# Side-chain replacements in a minibinder against the LeuA allosteric domain

The surface covered by the binder is largely helical and mixes leucines and aromatic rings with charged side chains. It belongs to a Cyanophyceae protein containing the allosteric (dimerisation) domain of 2-isopropylmalate synthase, LeuA. All structures and binding changes described here are computed predictions rather than experimental observations.

Target sequence: MDQLQLLDAALRKALVNFYPQIADFELTDYKVRILNGHTGTAAKTRALVESGNGQQRWTTVGVSTNILEASYQAVVEGLEYGLLLHFQAEKALNV

Starting minibinder, 78 residues: SAELEREGRRLVDELLRRVENANSQEEAARILLRGLAEIAIRFLRSGTEAARRVFERIFDSIGARGEEVKRKVERKEQ

Predicted starting complex, target first:
Amino acid sequence: MDQLQLLDAALRKALVNFYPQIADFELTDYKVRILNGHTGTAAKTRALVESGNGQQRWTTVGVSTNILEASYQAVVEGLEYGLLLHFQAEKALNV
Amino acid sequence: SAELEREGRRLVDELLRRVENANSQEEAARILLRGLAEIAIRFLRSGTEAARRVFERIFDSIGARGEEVKRKVERKEQ
């Protein structure tokens, strides 16, 4: 939880000079589940991150045997999707 | 450690070079974010204080180079 906030803050700090749109994004929910309670010793973690930009919300997922890796994957993909939505909207207006 | 610092700087330089060679802002963002995820997992997985310090410096250095790299990608899109 604290590590996820640290990652999110660090990613935003690194990205804002590349893509100022990051300042408008918000992590709005975070959920974690164990996926493999009955099938063996190597349980997988599924992290779900909900993100928003004030107009749209989206959910991304990370899956790993390590909760931090699953969470990092979900956070990063959330930021990626938000930027892609922005770029796609720009292309639609310019066409 | 000095080894971690050298590895971190190499990873940053390689990542930003790939970002600079992107042909659109969309491609550049995908390369950057996926590279940042790979670096974060690599340096934070160990849990050591030394790796965390290198991680923080790596991400600060990437941010500091952002506007120049973005301008290079913008010129390629034109």
């Amino acid at each position: 939880m604290d590590q996820l906030q640290l990652l999110d803050a660090a990613l935003r700090k690194a990205l804002v000079n590349f893509y100022p749109q990051i300042a408008d994004f918000e992590l709005t929910d975070y959920k974690v589940r164990i996926l493999n309670g009955h099938t063996g010793t190597a349980a997988k973690t599924r992290a779900l991150v909900e993100s928003g930009n004030g107009q749209q919300r989206w959910t991304t997922v990370g899956v790993s045997t390590n909760i931090l890796e699953a969470s990092y994957q979900a956070v990063v993909e959330g930021l990626e999707y938000g930027l892609l939505l922005h770029f796609q909207a720009e292309k639609a207006l310019n066409v | 450690s000095a080894e971690l610092e050298r590895e971190g700087r190499r990873l940053v330089d390689e990542l930003l070079r790939r970002v600079e060679n992107a042909n659109s802002q969309e491609e550049a963002a995908r390369i950057l974010l996926r590279g940042l995820a790979e670096i974060a997992i690599r340096f934070l997985r160990s849990g050591t204080e030394a790796a965390r310090r290198v991680f923080e410096r790596i991400f600060d250095s990437i941010g500091a180079r952002g506007e120049e790299v973005k301008r290079k990608v913008e010129r390629k899109e034109q």

Helix 2 of the binder runs past target residues F87, E80, V76 and Y72, while helix 3 lies along target A10, K13, N17 and F18. Each mutant is made from, and compared with, the reference, meaning the best design so far. Replacements always refer to the binder.

## 1. R45→K

The calculation is essentially indifferent to R45→K. Lysine preserves this helix 2 position's positive charge and its salt bridge to target E69. The starting design remains the reference.

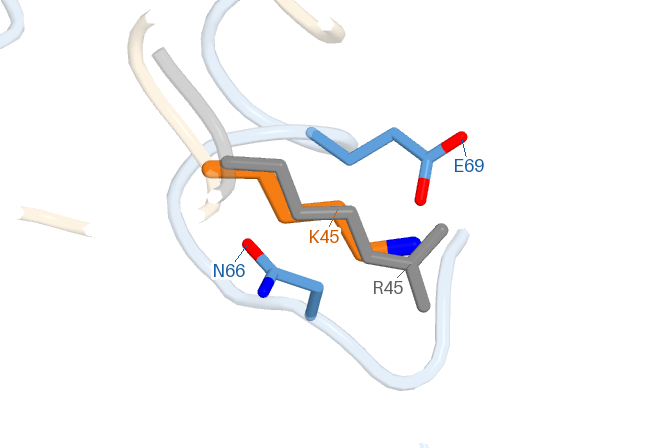
R45→K near target N66 and E69, with the old side chain gray, the new one orange and target residues blue. Dashes in these pictures mark polar contacts in a single prediction; the text goes by what most predictions agree on, which may be fewer bonds.

## 2. Q25→K + R30→H + I62→Y + G66→E

With Q25→K + R30→H + I62→Y + G66→E, the modelled interaction gets weaker. Positions 25 and 30 trade packing against target F87, E80 and L84 for hydrogen bonds to Y19 and E80. Position 62 shifts from target F18 to A14, and the new glutamate meets F18. Poorer non-polar packing is a plausible cause, but no replacement is isolated.

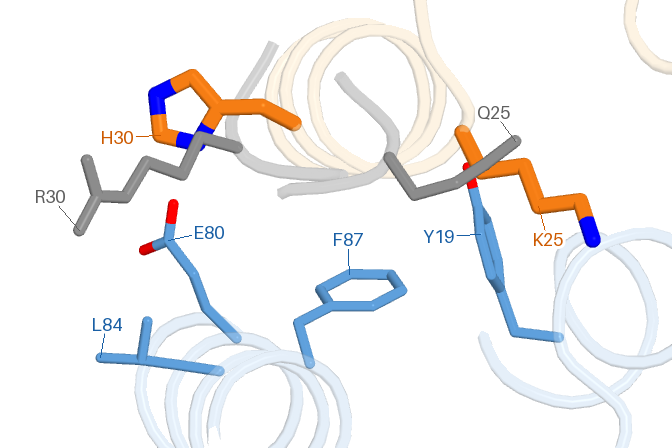
Q25→K and R30→H with target Y19, E80, L84 and F87.

## 3. E26→L + L44→I

E26→L + L44→I is predicted to bind about as well as the reference and is not retained. Leucine still lies against target L84 and F87, and isoleucine against Y72. The salt bridge to target K91 disappears, which suggests that it is dispensable.

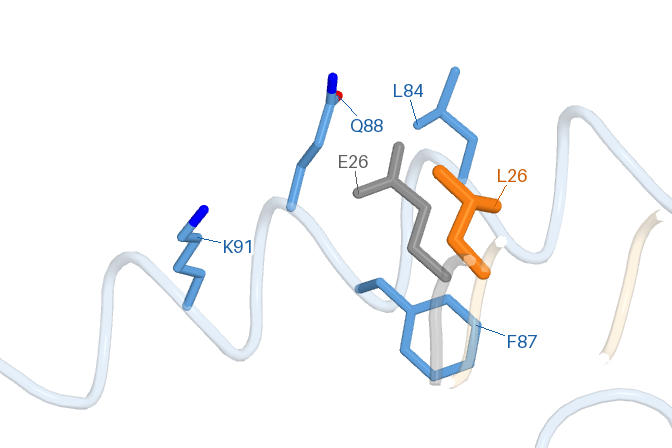
E26→L with target L84, F87, Q88 and K91.

## 4. L32→E + F59→W + R65→H + E67→Y

The calculation disfavors L32→E + F59→W + R65→H + E67→Y. Glutamate puts a charge against target L15 and F18, non-polar neighbours better suited to leucine. Tryptophan hydrogen-bonds to the backbone of target A10 but loses phenylalanine's contact with L11. Either could be costly; positions 65 and 67 remain peripheral.

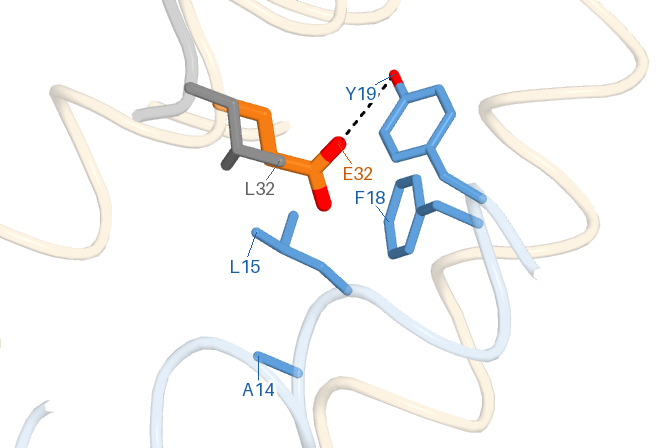
L32→E with target A14, L15, F18 and Y19.

## 5. G63→N + R65→P

G63→N + R65→P is level with the reference by the score and is set aside. Asparagine maintains a hydrogen bond to target N17, previously made by glycine's backbone. Proline gives up only a marginal contact with target F18.

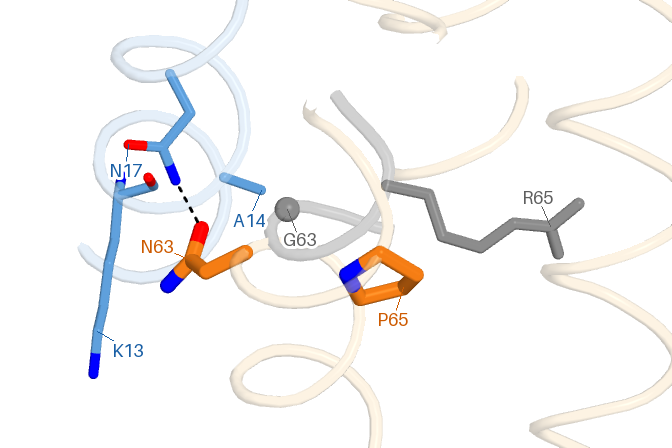
G63→N and R65→P, with target K13, A14 and N17.

## 6. I41→N + R52→E

The modelled interaction gets stronger with I41→N + R52→E, which becomes the reference. Asparagine, like isoleucine, rests against target E69, and may suit that charged neighbour better. Glutamate brings position 52 into faint contact with target Q3, and binder A40 now meets target Y72. The contributions cannot be separated.

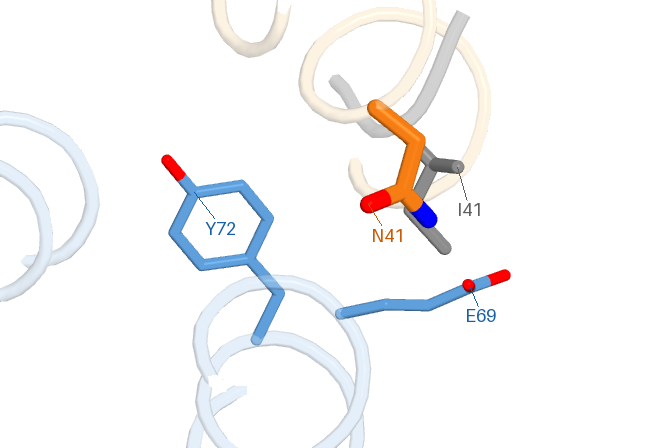
I41→N with target E69 and Y72.

## 7. G63→I + A64→T

G63→I + A64→T is predicted to bind much worse. The hydrogen bond to target N17 is lost, as is the salt bridge from binder D60 to target K13. A branched, non-polar side chain may fit poorly where helix 3 approaches these polar residues, although threonine could contribute too.

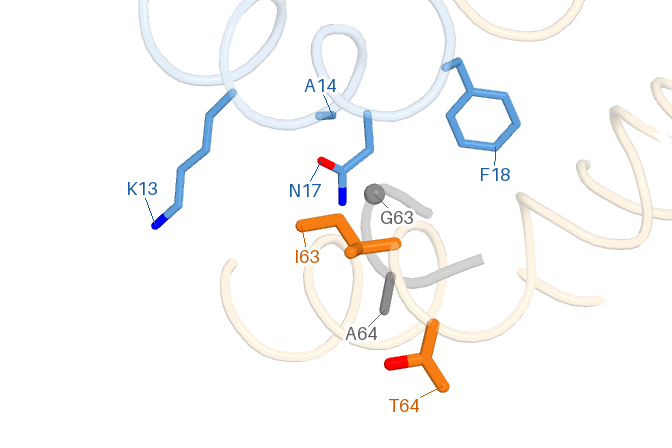
G63→I and A64→T, with target K13, A14, N17 and F18.

## 8. R30→F + R34→F + L44→F + I62→R

R30→F + R34→F + L44→F + I62→R is far inferior by the score. The mutant cannot be placed reliably on the target, so its contacts are unknown. In the reference, the arginines form salt bridges with target E77 and E80, which phenylalanine cannot do, while positions 44 and 62 lie against target Y72 and F18.

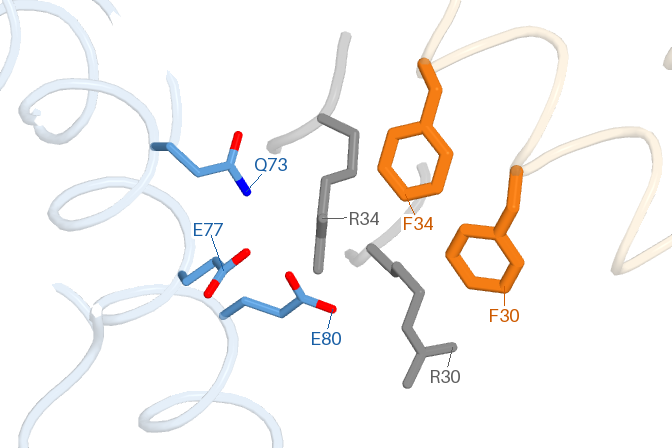
R34→F and R30→F laid onto the earlier design's pose, with target Q73, E77 and E80.

## 9. L32→R + L33→V + L44→T + F55→Q

L32→R + L33→V + L44→T + F55→Q makes the modelled interaction much weaker. Arginine hydrogen-bonds to target Y19 but leaves L15, and valine no longer reaches L79. Threonine and glutamine retain little of the former packing against target Y72, L7 and A10. Hydrophobic contact thins in several places at once, which probably explains the loss.

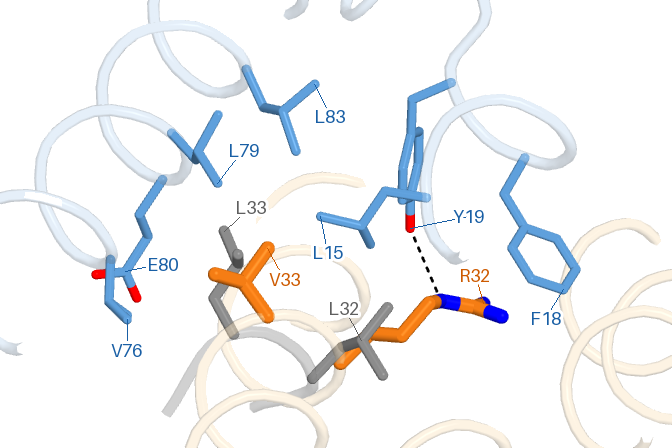
L33→V and L32→R with target L15, F18, Y19, V76, L79, E80 and L83.

## 10. L32→Q + E67→Q

L32→Q + E67→Q is disfavored by the calculation. Q32 still touches target L15 and F18 and hydrogen-bonds to Y19, while binder Q25 loses its own bond to that tyrosine. Since position 67 only grazes target N17 in either form, the added polarity at 32 is the likelier cause.

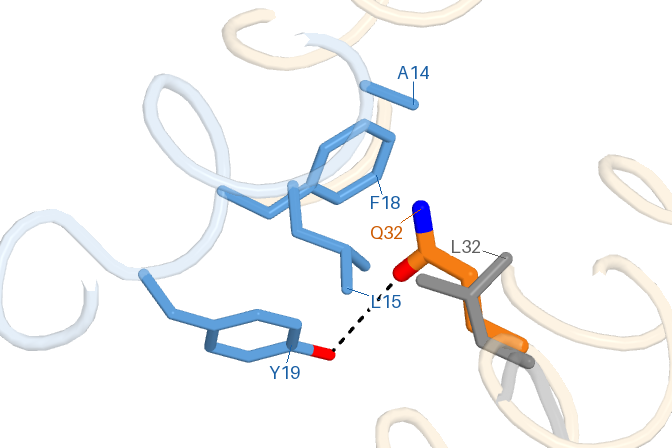
L32→Q with target A14, L15, F18 and Y19.

## 11. A37→L

A37→L is predicted to bind much better and is carried forward. Alanine reaches only target V76, whereas leucine spans Y72, Q73 and V76, apparently filling vacant space beside helix 2. Binder A40 and L44 also gain contact with target L7, suggesting a closer fit along the helix.

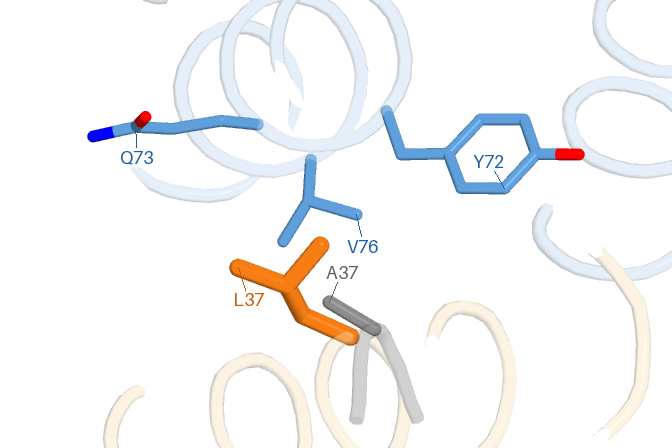
A37→L with target Y72, Q73 and V76.

## 12. F55→S

F55→S is inferior by the score. Phenylalanine in helix 3 covers target L6, L7 and A10, while the small, polar serine makes no lasting contact. Binder A40 and F59 also lose target L7, so the ring probably supports a wider hydrophobic cluster.

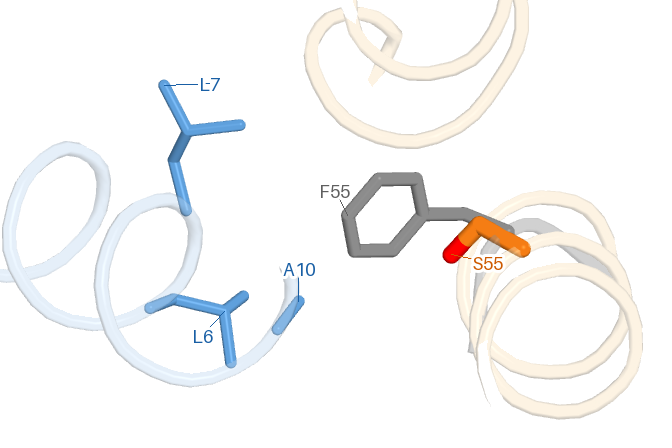
F55→S with target L6, L7 and A10.

## 13. I62→R

The modelled interaction gets much weaker with I62→R alone. Isoleucine sits against the ring of target F18; arginine finds no stable partner, and contacts shift as far away as binder L44. A compact hydrophobic group here seems to help seat the whole binder.

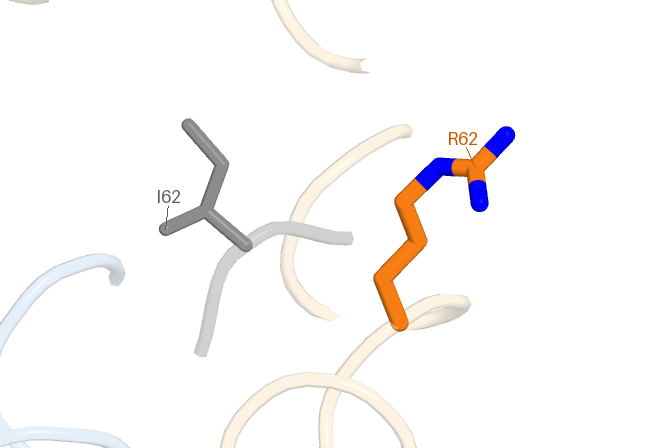
I62→R, with the old binder laid onto the new pose and no target residue close enough to be drawn.

## 14. L32→H + L37→I + D60→N + I62→L

The calculation heavily disfavors L32→H + L37→I + D60→N + I62→L. Histidine keeps target L15 and F18 and adds Y19, but I37 loses Y72 and Q73, N60 cannot form the salt bridge to K13, and L62 scarcely reaches F18. Even exchanges between isomers alter packing, although the penalty cannot be apportioned.

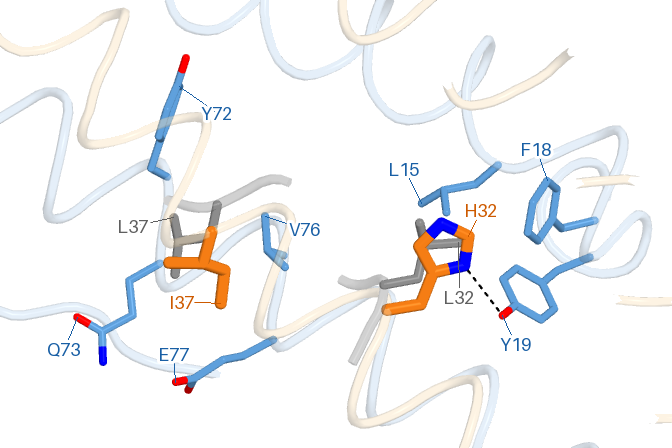
L32→H and L37→I with target L15, F18, Y19, Y72, Q73, V76 and E77.

## 15. A29→L

A29→L is predicted to bind worse. Leucine adds contacts with target E80, L83 and L84, but the backbone hydrogen bond to Y19 vanishes, along with the salt bridge from binder R34 to target E80. The larger side chain may crowd a site that alanine already fits.

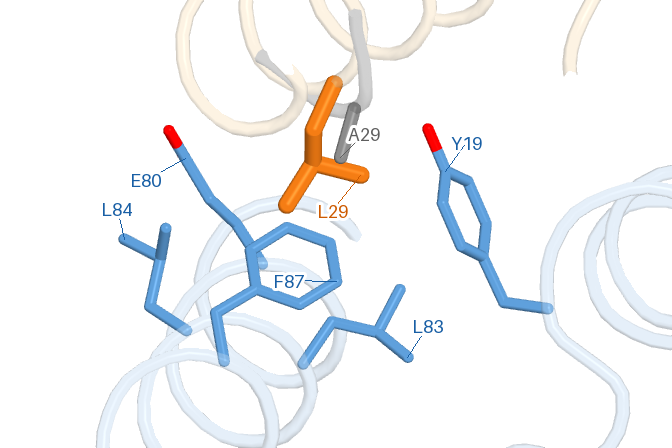
A29→L with target Y19, E80, L83, L84 and F87.

## 16. S24→N + L33→T + R45→S + K70→R

S24→N + L33→T + R45→S + K70→R is superior by the score and becomes the reference. Threonine keeps target L15 and E80 but loses V76 and L79, and serine gives up the salt bridge to E69. Arginine preserves lysine's contacts with target F18, while loop position 24 stays off the interface. These contacts do not explain the gain.

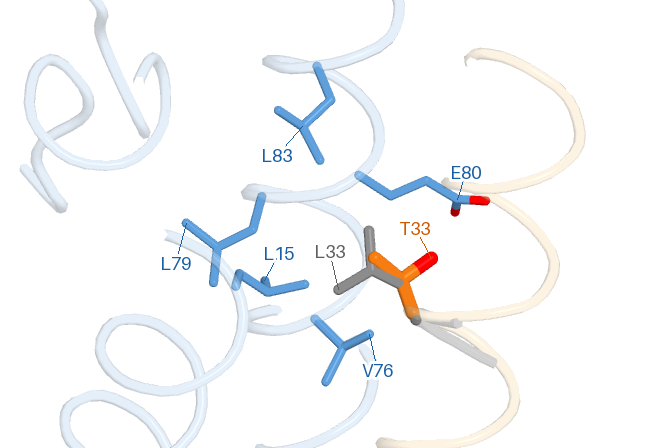
L33→T with target L15, V76, L79, E80 and L83.

## 17. A40→N + G63→D

With A40→N + G63→D, the modelled interaction gets much weaker. Aspartate still hydrogen-bonds to target N17, but asparagine sets a larger, polar group against L7 and Y72, and binder L44 loses target Q3, L6 and L7. Crowding at 40 or the new charge at 63 could be responsible.

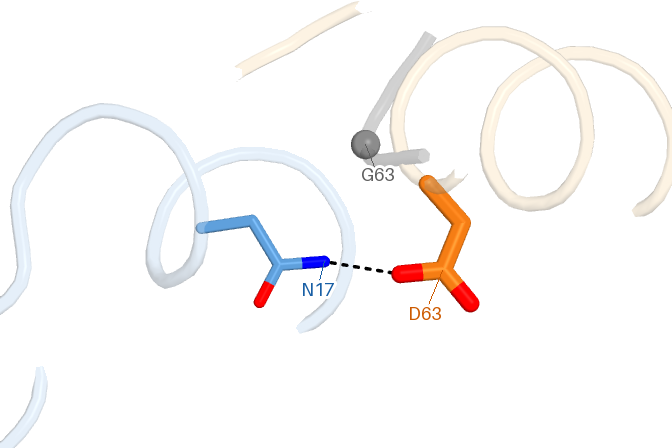
G63→D with target N17, the old binder laid onto the new pose.

## What the predictions favor

The best design is mutant 16, which carries S24→N + L33→T + A37→L + I41→N + R45→S + R52→E + K70→R. It is predicted, in a confidently modelled complex, to bind much better than the starting design.

Final sequence: SAELEREGRRLVDELLRRVENANNQEEAARILTRGLLEIANRFLSSGTEAAERVFERIFDSIGARGEEVRRKVERKEQ

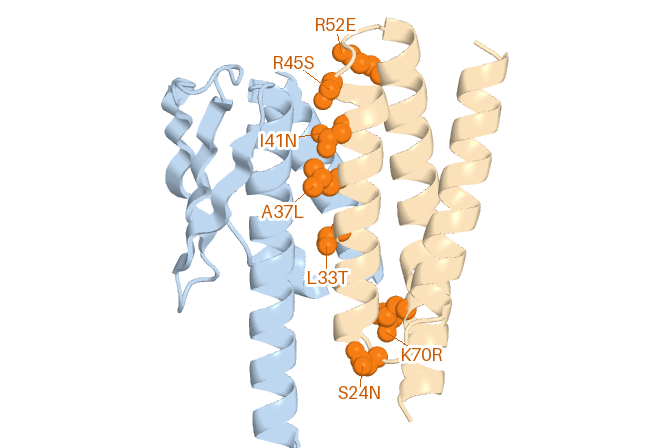
The final complex, with the target pale blue, the binder pale orange and side chains that differ from the start as orange spheres.

The predictions favor hydrophobic side chains shaped to their sites. Single replacements support leucine at binder position 37 against target Y72, Q73 and V76, phenylalanine at 55 over L6, L7 and A10, and isoleucine at 62 against F18. Combined replacements point, less directly, to leucine at 32 beside target L15 and F18. Binder L36, L44 and F59 complete the non-polar face.

Alanine is favored over leucine at binder position 29, and small residues are the safer choice at 40 and 63, although N63 is tolerated in one combination. Polar residues are accommodated at 33, 41 and 45. The salt bridges to target E80 and K13 persist in the final design without being tested alone, while those to E69 and K91 appear expendable.

The changes to avoid, by these predictions, are polar or charged groups at binder positions 32, 55 and 62, and added bulk that disturbs an existing close fit.